Designing an antibody Fv against an ArsR-type helix-turn-helix protein

The binder covered a patch of helices, loops and strand where charged side chains, many of them arginines, lay among a few hydrophobic ones. This surface belonged to the target, an HTH arsR-type domain-containing protein from Rhodobacterales. All structures and outcomes were computed rather than measured, each effect reflecting how a predicted interface was rated.

Target sequence: MERSKVLASLSALANEDRLDLVRLLVPRGSEGMAAGDIGRALGLSASRLSFHLSVLEQAGLVTSRRVSRNVIYATDLAGIGGAISYLLADCCMDHPEVLACCGASARHALHLVAEGDRSPRLADPGFTDRSVTGRDVTGPES

Starting binder: VH: QVQLVQSGAEVKKPGASVKVSCKASGYNLYYYFMHWVRQAPGQGLEWMGYILPVLDTIKYNEKFKGKATMTSDTSASTAYMELSSLRSDDTAVYYCARSTSTSLYVLYWGQGTTVTVSS VL: DIVMTQSPSTLSASVGDRVTITCKASQSVSYNLAWYQQKPGKAPKLLISDADELESGVPSRFSGSGSGTEFTLTISSLQPDDFATYFCQQTYSNPSTFGQGTKLEIK

Predicted starting complex, target first:
């Protein structure tokens, strides 16, 4: 994952409305939600919604498709997962204290990182401790 | 599969309050709209509002502001609607209902809770 | 509030008939219109969303049409199971509102 793409993703997420957009769309998966319904759900005007969705789409965090008369927006989970994995692997160098803060949901994100964009640093950290070496995605240690 | 199971029928006197529960299963209540809809005897349907827990958003039909209070308890997978200062014209069946995943159209309905207000 | 007015209020028909129920909005609701079927003692059932999108599991004899302020639910050949009350609902703006209902009775 390129650093510039990660920076764009993080910048796009640094906004209350765009965070709410992502939180609304993630559980809907690839089915997504119609733009008009999103606007009503968030209390956003069509122009403000269009602006925020464009920022997220340019950052690779949502996709859109036309279905009949509607434009449906859905999260791009690979884009979100890529940004998270870059932070953990590259920026934080898989530091054990950072990884230990993760809950069950964050472990799922870490699993996606390990699958899609593995690097020796991710596999290596000091999760070195005994926690890291399993044959599959065992926890960082071992 | 999505299922909504509501608390049982209630008989109340004017001036009392009632809290209807709606237990959700088959999905995570935190991420989806929960609507409340009422139907007075022999009457049509009235949208009372919805709650969206993930965004801490509640939208009331203005007609029911001050009358209804919607809440949710995600850890118990349960939504609640409390009606205060009950009057005889609050007698109705009250439904909880979940929208489709992609829209605000209501797809999954609870069985309804009959609230009867009589002296 | 957007007022949804259904017509007729009551409709008598026979098995096999083609019936049409109309829903009019007091102002444009674009395509944001649903149709529901309700049988006595039961919760409503979603039939159609976005004016003309048939919900999964709903028989193809049901169809919807319209946009803006005027919408139509059509049942092409009535079956015994279709005698019920039908409601339209707009979700274009809050408060969401329902039509008053159309009771479809056996003749």
């Amino acid at each position: 994952m390129e650093r510039s793409k990660v920076l764009a993703s993080l910048s796009a997420l640094a906004n209350e409305d765009r965070l709410d957009l992502v939180r609304l769309l993630v559980p809907r998966g690839s089915e997504g939600m119609a733009a008009g319904d999103i606007g009503r759900a968030l209390g956003l005007s069509a122009s403000r919604l269009s602006f925020h969705l464009s920022v997220l789409e340019q950052a690779g965090l949502v996709t859109s498709r036309r279905v009949s008369r509607n434009v449906i927006y859905a999260t791009d989970l690979a884009g979100i997962g890529g940004a998270i994995s870059y932070l953990l692997a590259d920026c934080c160098m898989d530091h054990p204290e950072v990884l230990a803060c993760c809950g069950a949901s964050a472990r799922h994100a870490l699993h996606l990182v390990a699958e899609g964009d593995r690097s020796p640093r991710l596999a290596d950290p000091g999760f070195t401790d005994r926690s890291v070496t399993g044959r599959d995605v065992t926890g960082p240690e071992s | 599969q999505v299922q909504l199971v509501q608390s049982g029928a209630e008989v109340k006197k004017p001036g009392a309050s009632v809290k209807v529960s709606c237990k959700a299963s088959g999905y995570n209540l935190y991420y989806y709209f929960m609507h409340w809809v009422r139907q007075a005897p022999g009457q049509g349907l009235e949208w009372m509002g919805y709650i969206l827990p993930v965004l801490d958003t509640i939208k009331y039909n203005e007609k029911f502001k001050g009358k209804a209070t919607m809440t949710s308890d995600t850890s118990a997978s349960t939504a609640y609607m409390e009606l205060s200062s009950l009057r005889s014209d609050d007698t109705a069946v009250y439904y909880c209902a979940r929208s489709t995943s992609t829209s605000l159209y209501v797809l999954y309905w609870g069985q309804g809770t009959t609230v009867t207000v009589s002296s | 509030d957007i007022v949804m007015t259904q017509s007729p209020s009551t409709l008598s028909a026979s098995v096999g008939d083609r019936v049409t129920i109309t829903c009019k909005a007091s102002q444009s609701v674009s395509y944001n219109l649903a149709w529901y079927q309700q049988k006595p003692g039961k919760a409503p059932k979603l039939l159609i969303s976005d004016a003309d999108e048939l919900e999964s599991g709903v028989p193809s004899r049901f169809s919807g049409s319209g946009s803006g302020t005027e919408f139509t639910l059509t049942i092409s050949s009535l079956q015994p199971d279709d005698f019920a009350t039908y409601f339209c609902q707009q979700t274009y703006s809050n408060p969401s509102t329902f039509g008053q209902g159309t009771k479809l009775e056996i003749k």

Numbering ran sequentially along each chain, without an antibody scheme. At the start, the heavy-chain loops touched target residues from Asp20 to Ala41, while the light-chain loops met target Arg40, Arg69 and Asn70. Each candidate was made from, and compared with, the best design so far, called the working design.

1. Heavy-chain Tyr31 to Ala: predicted binding rose relative to the starting design. Alanine in this CDR-H1 position still rested against target Pro27 and kept the backbone hydrogen bond to target Arg28, so neither contact needed the ring. The pose shifted, but the contacts did not explain the gain. The mutation was carried forward.

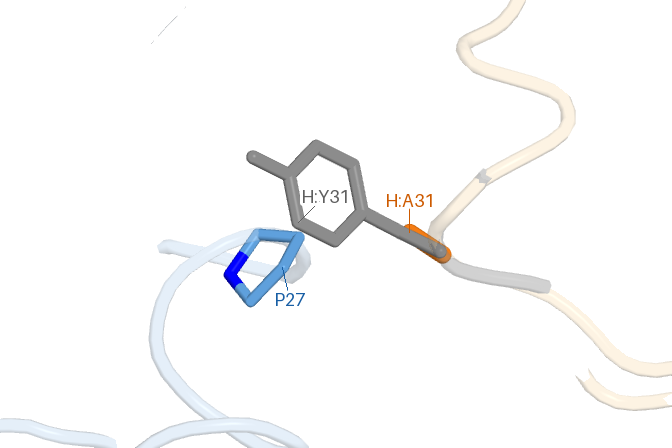
Heavy-chain Tyr31 to Ala beside target Pro27, with the old side chain gray, the new one orange and the target blue. Only one of the repeated predictions is pictured each time, with dashes for its possible hydrogen bonds; the discussion ignores those that don't recur across predictions.

2. Heavy-chain Ala31 to Tyr with light-chain Glu53 to Asn was expected to weaken binding. In a shifted pose, the tyrosine touched target Pro27 without the backbone bond to Arg28, and the shorter, neutral asparagine lost glutamate's hydrogen bond to target Ser68. Undoing the previous gain could alone have accounted for the decline, and the pair was dropped.

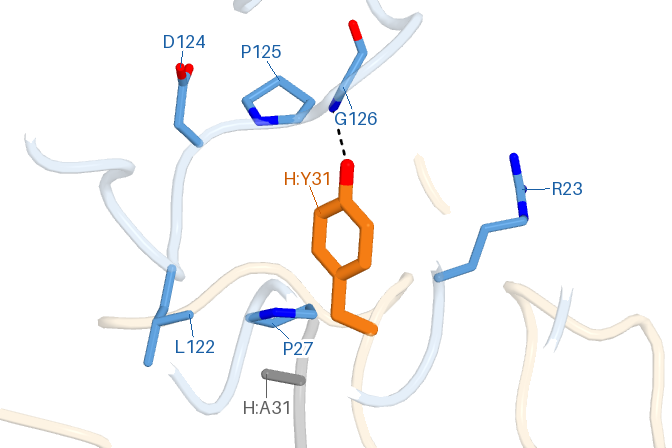
Heavy-chain Ala31 to Tyr, with target Arg23, Pro27, Leu122 and Pro125.

3. Heavy-chain Tyr30 to Lys and Tyr50 to Phe probably left the binder holding more tightly, according to the prediction. Position 30 gave up its contact with target Arg130, while position 50 in CDR-H2 went from grazing target Arg40 to packing against Ala41. As the pose shifted, heavy-chain Phe33 reached target Leu24 and heavy-chain Leu104 reached target Ala41. Removing a hydroxyl may have suited this nonpolar patch, although neither mutation was tested alone. Both were kept.

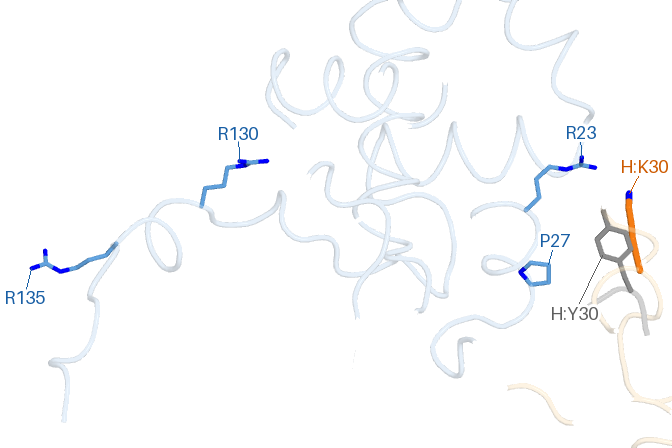
Heavy-chain Tyr30 to Lys, with target Arg23, Pro27, Arg130 and Arg135.

4. Heavy-chain Phe33 to Leu: predicted binding fell relative to the working design. The ring had spanned target Leu24, Met33 and Ala41, whereas leucine only brushed Arg28 and Ala41. Heavy-chain Leu104 also left target Met33 and Ala41 for Arg40. With these neighbors, the smaller side chain apparently filled the hydrophobic patch less well, and phenylalanine stayed.

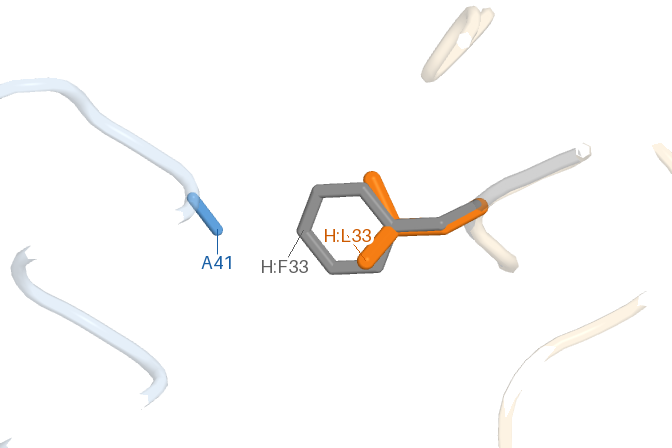
Heavy-chain Phe33 to Leu, with target Ala41.

5. Heavy-chain Phe33 to Leu and Thr102 to Val were expected to weaken binding greatly, and were discarded. Threonine in CDR-H3 had lain against target Glu31 and shared a backbone-to-backbone hydrogen bond with Ala34. No reliable pose emerged, so the new contacts were unknown. Comparison with candidate 4 suggested that valine, similar in shape but lacking the hydroxyl, added to the damage.

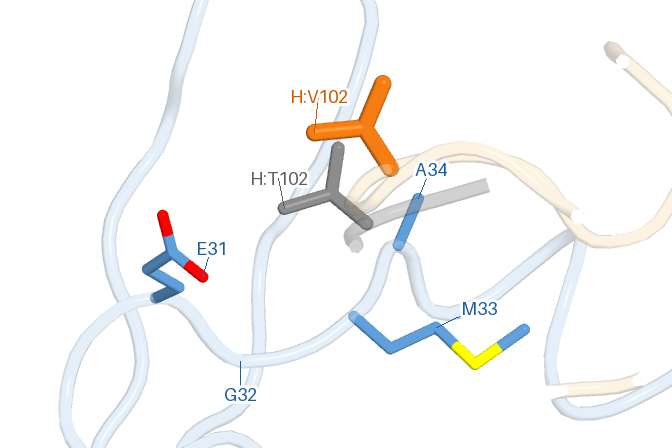
Heavy-chain Thr102 to Val, with target Glu31, Gly32, Met33 and Ala34.

6. Heavy-chain Lys59 to Val and Ser103 to Arg probably left modelled binding about as tight as before. Position 59 stayed at the fringe of target Ala41. Serine had scarcely reached target Met33 and Asp37, but arginine formed a salt bridge with Asp37 and a hydrogen bond to Asn70. Its positive charge also approached target Arg40, and CDR-H3 lost contacts with target Glu31, which may have offset those gains. Neither mutation was kept.

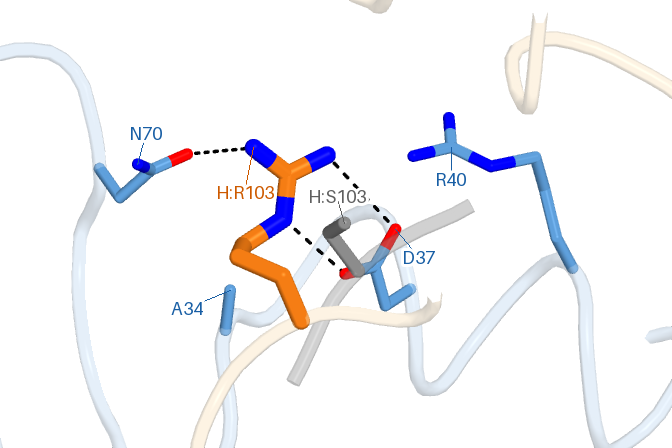
Heavy-chain Ser103 to Arg, with target Ala34, Asp37, Arg40 and Asn70.

7. Heavy-chain Ala31 to Tyr: predicted binding stayed level with the working design. Both residues touched target Pro27 and bonded to Arg28 through the backbone. Alanine was retained, but its advantage in candidate 1 seemed to depend on the surrounding sequence, which had since changed at heavy-chain positions 30 and 50.

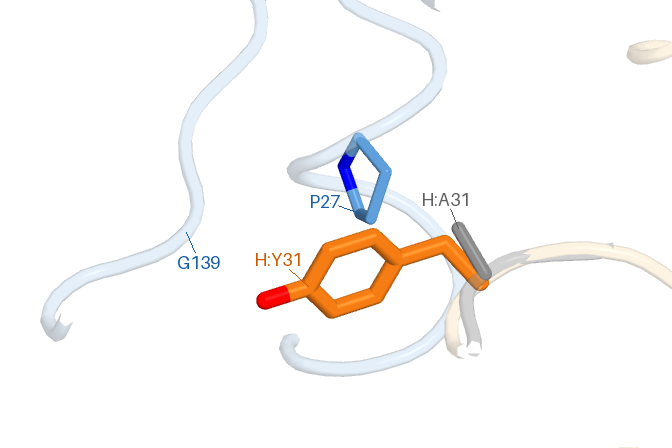
Heavy-chain Ala31 to Tyr, with target Pro27 and Gly139.

8. Heavy-chain Phe50 to Asn and Leu104 to His were expected to weaken binding. Asparagine lost the contact with target Ala41. Histidine stayed against target Asp37 but exchanged Met33 and Ala41 for packing and a hydrogen bond with Arg40. The pose moved, and heavy-chain Thr102 lost its backbone bond to target Ala34. Two polar replacements likely suited the hydrophobic patch poorly, and both were dropped.

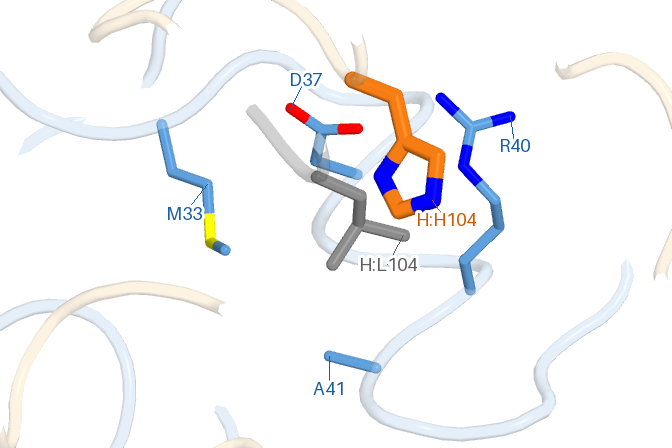
Heavy-chain Leu104 to His, with target Met33, Asp37, Arg40 and Ala41.

9. Heavy-chain Thr102 to Val and Ser103 to His, with light-chain Asn32 to Asp, probably loosened binding in the model. Histidine gained hydrogen bonds to target Asp37 and Asn70, but valine lost target Glu31 and the backbone bond to Ala34. Aspartate lost asparagine's faint contact with target Arg40. Candidate 5 made valine the likeliest cause, though it was not isolated here. None was kept.

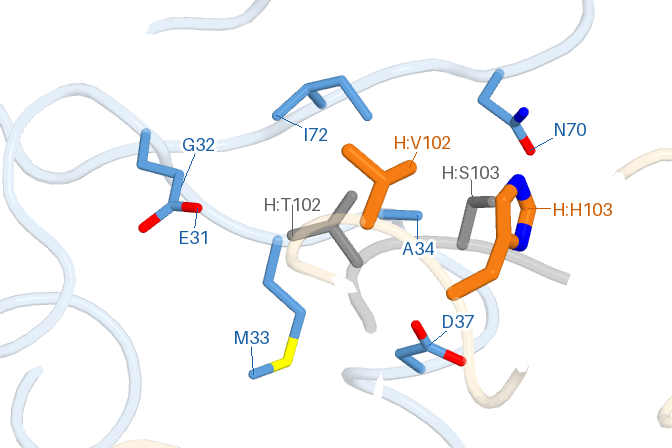
Heavy-chain Thr102 to Val and Ser103 to His, with target Glu31, Ala34, Asp37 and Asn70.

10. Heavy-chain Leu55 to Val and Ser103 to Arg: predicted binding fell below that of the working design, which was retained. Arginine repeated its contacts from candidate 6. Valine in CDR-H2 kept target Asp20 and Leu42 but traded Arg23 for Leu24. In the shifted pose, heavy-chain Phe33 and Phe50 lost target Leu24 and Ala41, respectively. Since arginine had been tolerated earlier, shortening position 55 was the more plausible cause.

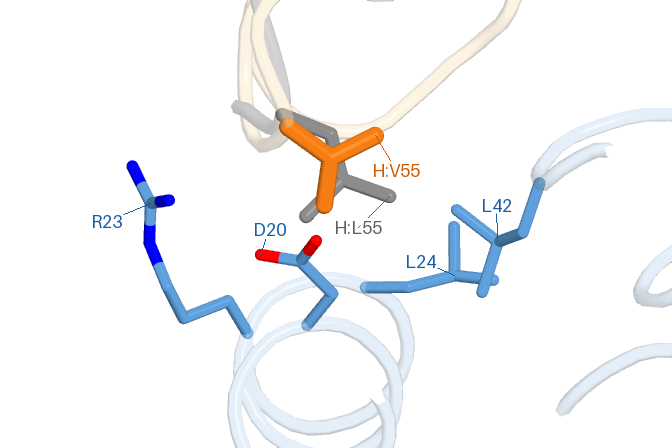
Heavy-chain Leu55 to Val, with target Asp20, Arg23, Leu24 and Leu42.

11. Heavy-chain Tyr32 to Gly and Leu52 to His, with light-chain Asn94 to Gly, were expected to weaken binding sharply, and were discarded. Tyrosine had packed against target Arg28, while leucine and asparagine had only skimmed target Leu24 and Arg40, respectively. The binder could not be placed with confidence. Glycines can loosen loops and histidine added polarity near a hydrophobic patch, but these explanations remained conjecture.

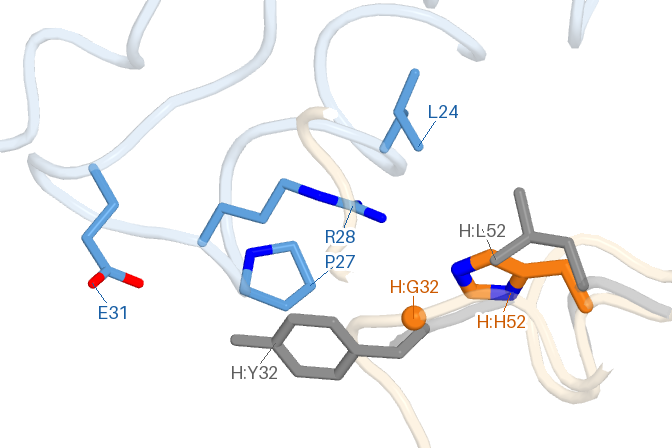
Heavy-chain Tyr32 to Gly and Leu52 to His, with target Leu24, Pro27, Arg28 and Glu31.

12. Light-chain Tyr31 to Glu, Asn32 to Glu and Tyr92 to Asp probably left modelled binding far looser. Position 31 still lay against target Arg69, position 92 still grazed target Arg40, and position 32 gained a salt bridge with Arg40. However, the pose shifted, and heavy-chain Phe33, Phe50 and Thr102 each lost a packing contact. Matching the target's positive charges apparently could not compensate, and the set was rejected.

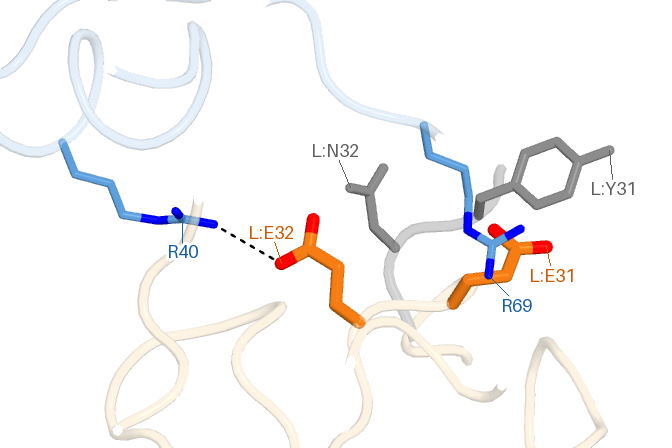
Light-chain Asn32 to Glu and Tyr31 to Glu, with target Arg40 and Arg69.

13. Heavy-chain Ser103 to Thr: predicted binding went down, so serine stayed in the working design. Serine had lightly touched target Met33 and Asp37, and the branched threonine brushed only Asp37. Heavy-chain Tyr32 and Leu104 lost their packing against target Arg28 and Ala41, but candidate 7 had tolerated the same losses, so the contacts left this result unexplained.

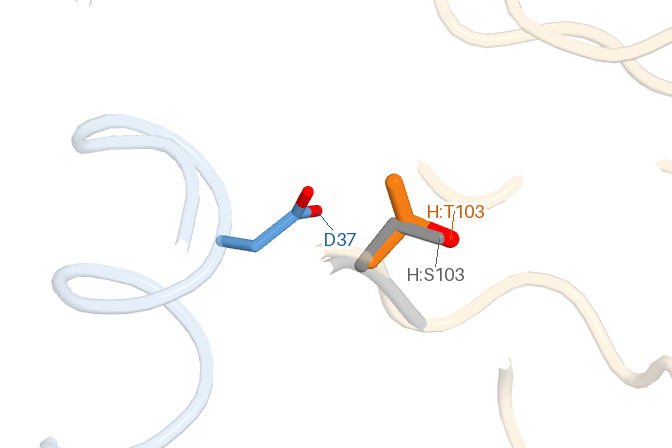
Heavy-chain Ser103 to Thr, with target Asp37.

14. Heavy-chain Phe33 to Leu, Leu52 to Ile and Ser103 to His were expected to improve binding. Leucine at 33 only skimmed the patch that the ring had covered, but position 52 went from grazing target Leu24 to packing against Ala41. Histidine, reaching farther than serine, hydrogen-bonded to target Asp37 and lay against Asn70. Heavy-chain Tyr32 took over from Ser101 in bonding to target Glu31. Because Phe33 to Leu alone had been unfavorable, its companions apparently compensated, perhaps by repacking the patch and adding a polar contact. All three were carried forward.

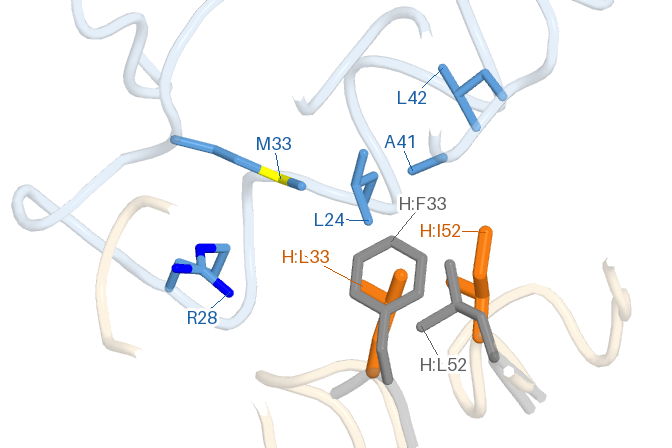
Heavy-chain Phe33 to Leu and Leu52 to Ile, with target Leu24, Met33 and Ala41.

15. Heavy-chain Leu107 to Ala and light-chain Asn32 to Asp probably left predicted binding just as tight. Position 107 in CDR-H3 made no lasting target contact with either side chain, and position 32 in CDR-L1 lost only a marginal touch on target Arg40. Little seemed to depend on either change, and neither was adopted.

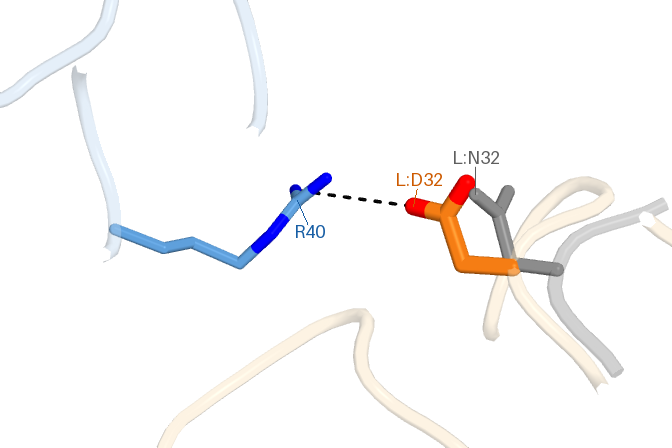
Light-chain Asn32 to Asp, with target Arg40.

16. Heavy-chain Leu33 to Ala and His103 to Ser, with light-chain Asn32 to Asp: predicted binding fell far below that of the working design. Alanine no longer reached the hydrophobic patch, serine lost the bond to target Asp37 and the contact with Asn70, and heavy-chain Phe50 left target Ala41. The aspartate's new salt bridge with target Arg40 did not rescue the candidate, which was dropped. Since candidate 15 had tolerated that aspartate, the smaller heavy-chain residues were the likelier cause.

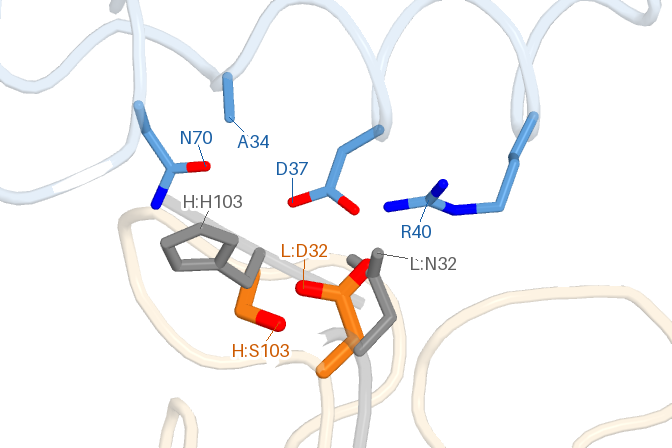
Heavy-chain His103 to Ser and light-chain Asn32 to Asp, with target Asp37, Arg40 and Asn70.

Candidate 14 was the best design overall, predicted to bind far better than the start, with moderate confidence in its interface. It carried heavy-chain Tyr30 to Lys, Tyr31 to Ala, Phe33 to Leu, Tyr50 to Phe, Leu52 to Ile and Ser103 to His.

Final binder: VH: QVQLVQSGAEVKKPGASVKVSCKASGYNLKAYLMHWVRQAPGQGLEWMGFIIPVLDTIKYNEKFKGKATMTSDTSASTAYMELSSLRSDDTAVYYCARSTSTHLYVLYWGQGTTVTVSS VL: DIVMTQSPSTLSASVGDRVTITCKASQSVSYNLAWYQQKPGKAPKLLISDADELESGVPSRFSGSGSGTEFTLTISSLQPDDFATYFCQQTYSNPSTFGQGTKLEIK

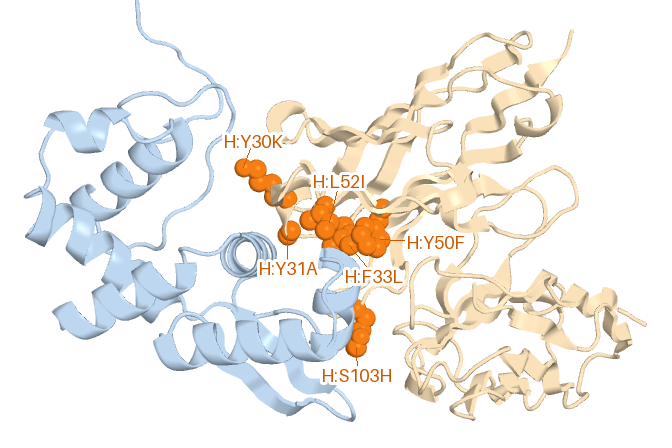
The final complex, with the target pale blue, the binder pale orange and side chains that differ from the start as orange spheres.

The predictions favored nonpolar side chains at heavy-chain 33, 50, 52 and 104, jointly covering the patch around target Met33 and Ala41, and leucine at heavy-chain 55 against target Asp20 and Arg23. Around these, they favored heavy-chain Tyr32 at target Arg28 and Glu31, heavy-chain Thr102 pairing its backbone with target Ala34, and, alongside its companion mutations, heavy-chain His103 at target Asp37 and Asn70. Alanine sufficed at heavy-chain 31. Light-chain Tyr31, Asp50 and Asp52 held target Arg69 and Asn70, while CDR-L3 hydrogen-bonded to target Arg40.

The predictions disfavored valine at heavy-chain 102, threonine at 103, shrinking 33 without compensation, and polar residues at 50 and 104 together. They also argued against crowding the light-chain loops with acids, since a new salt bridge to target Arg40 brought no net gain when heavy-chain packing was lost.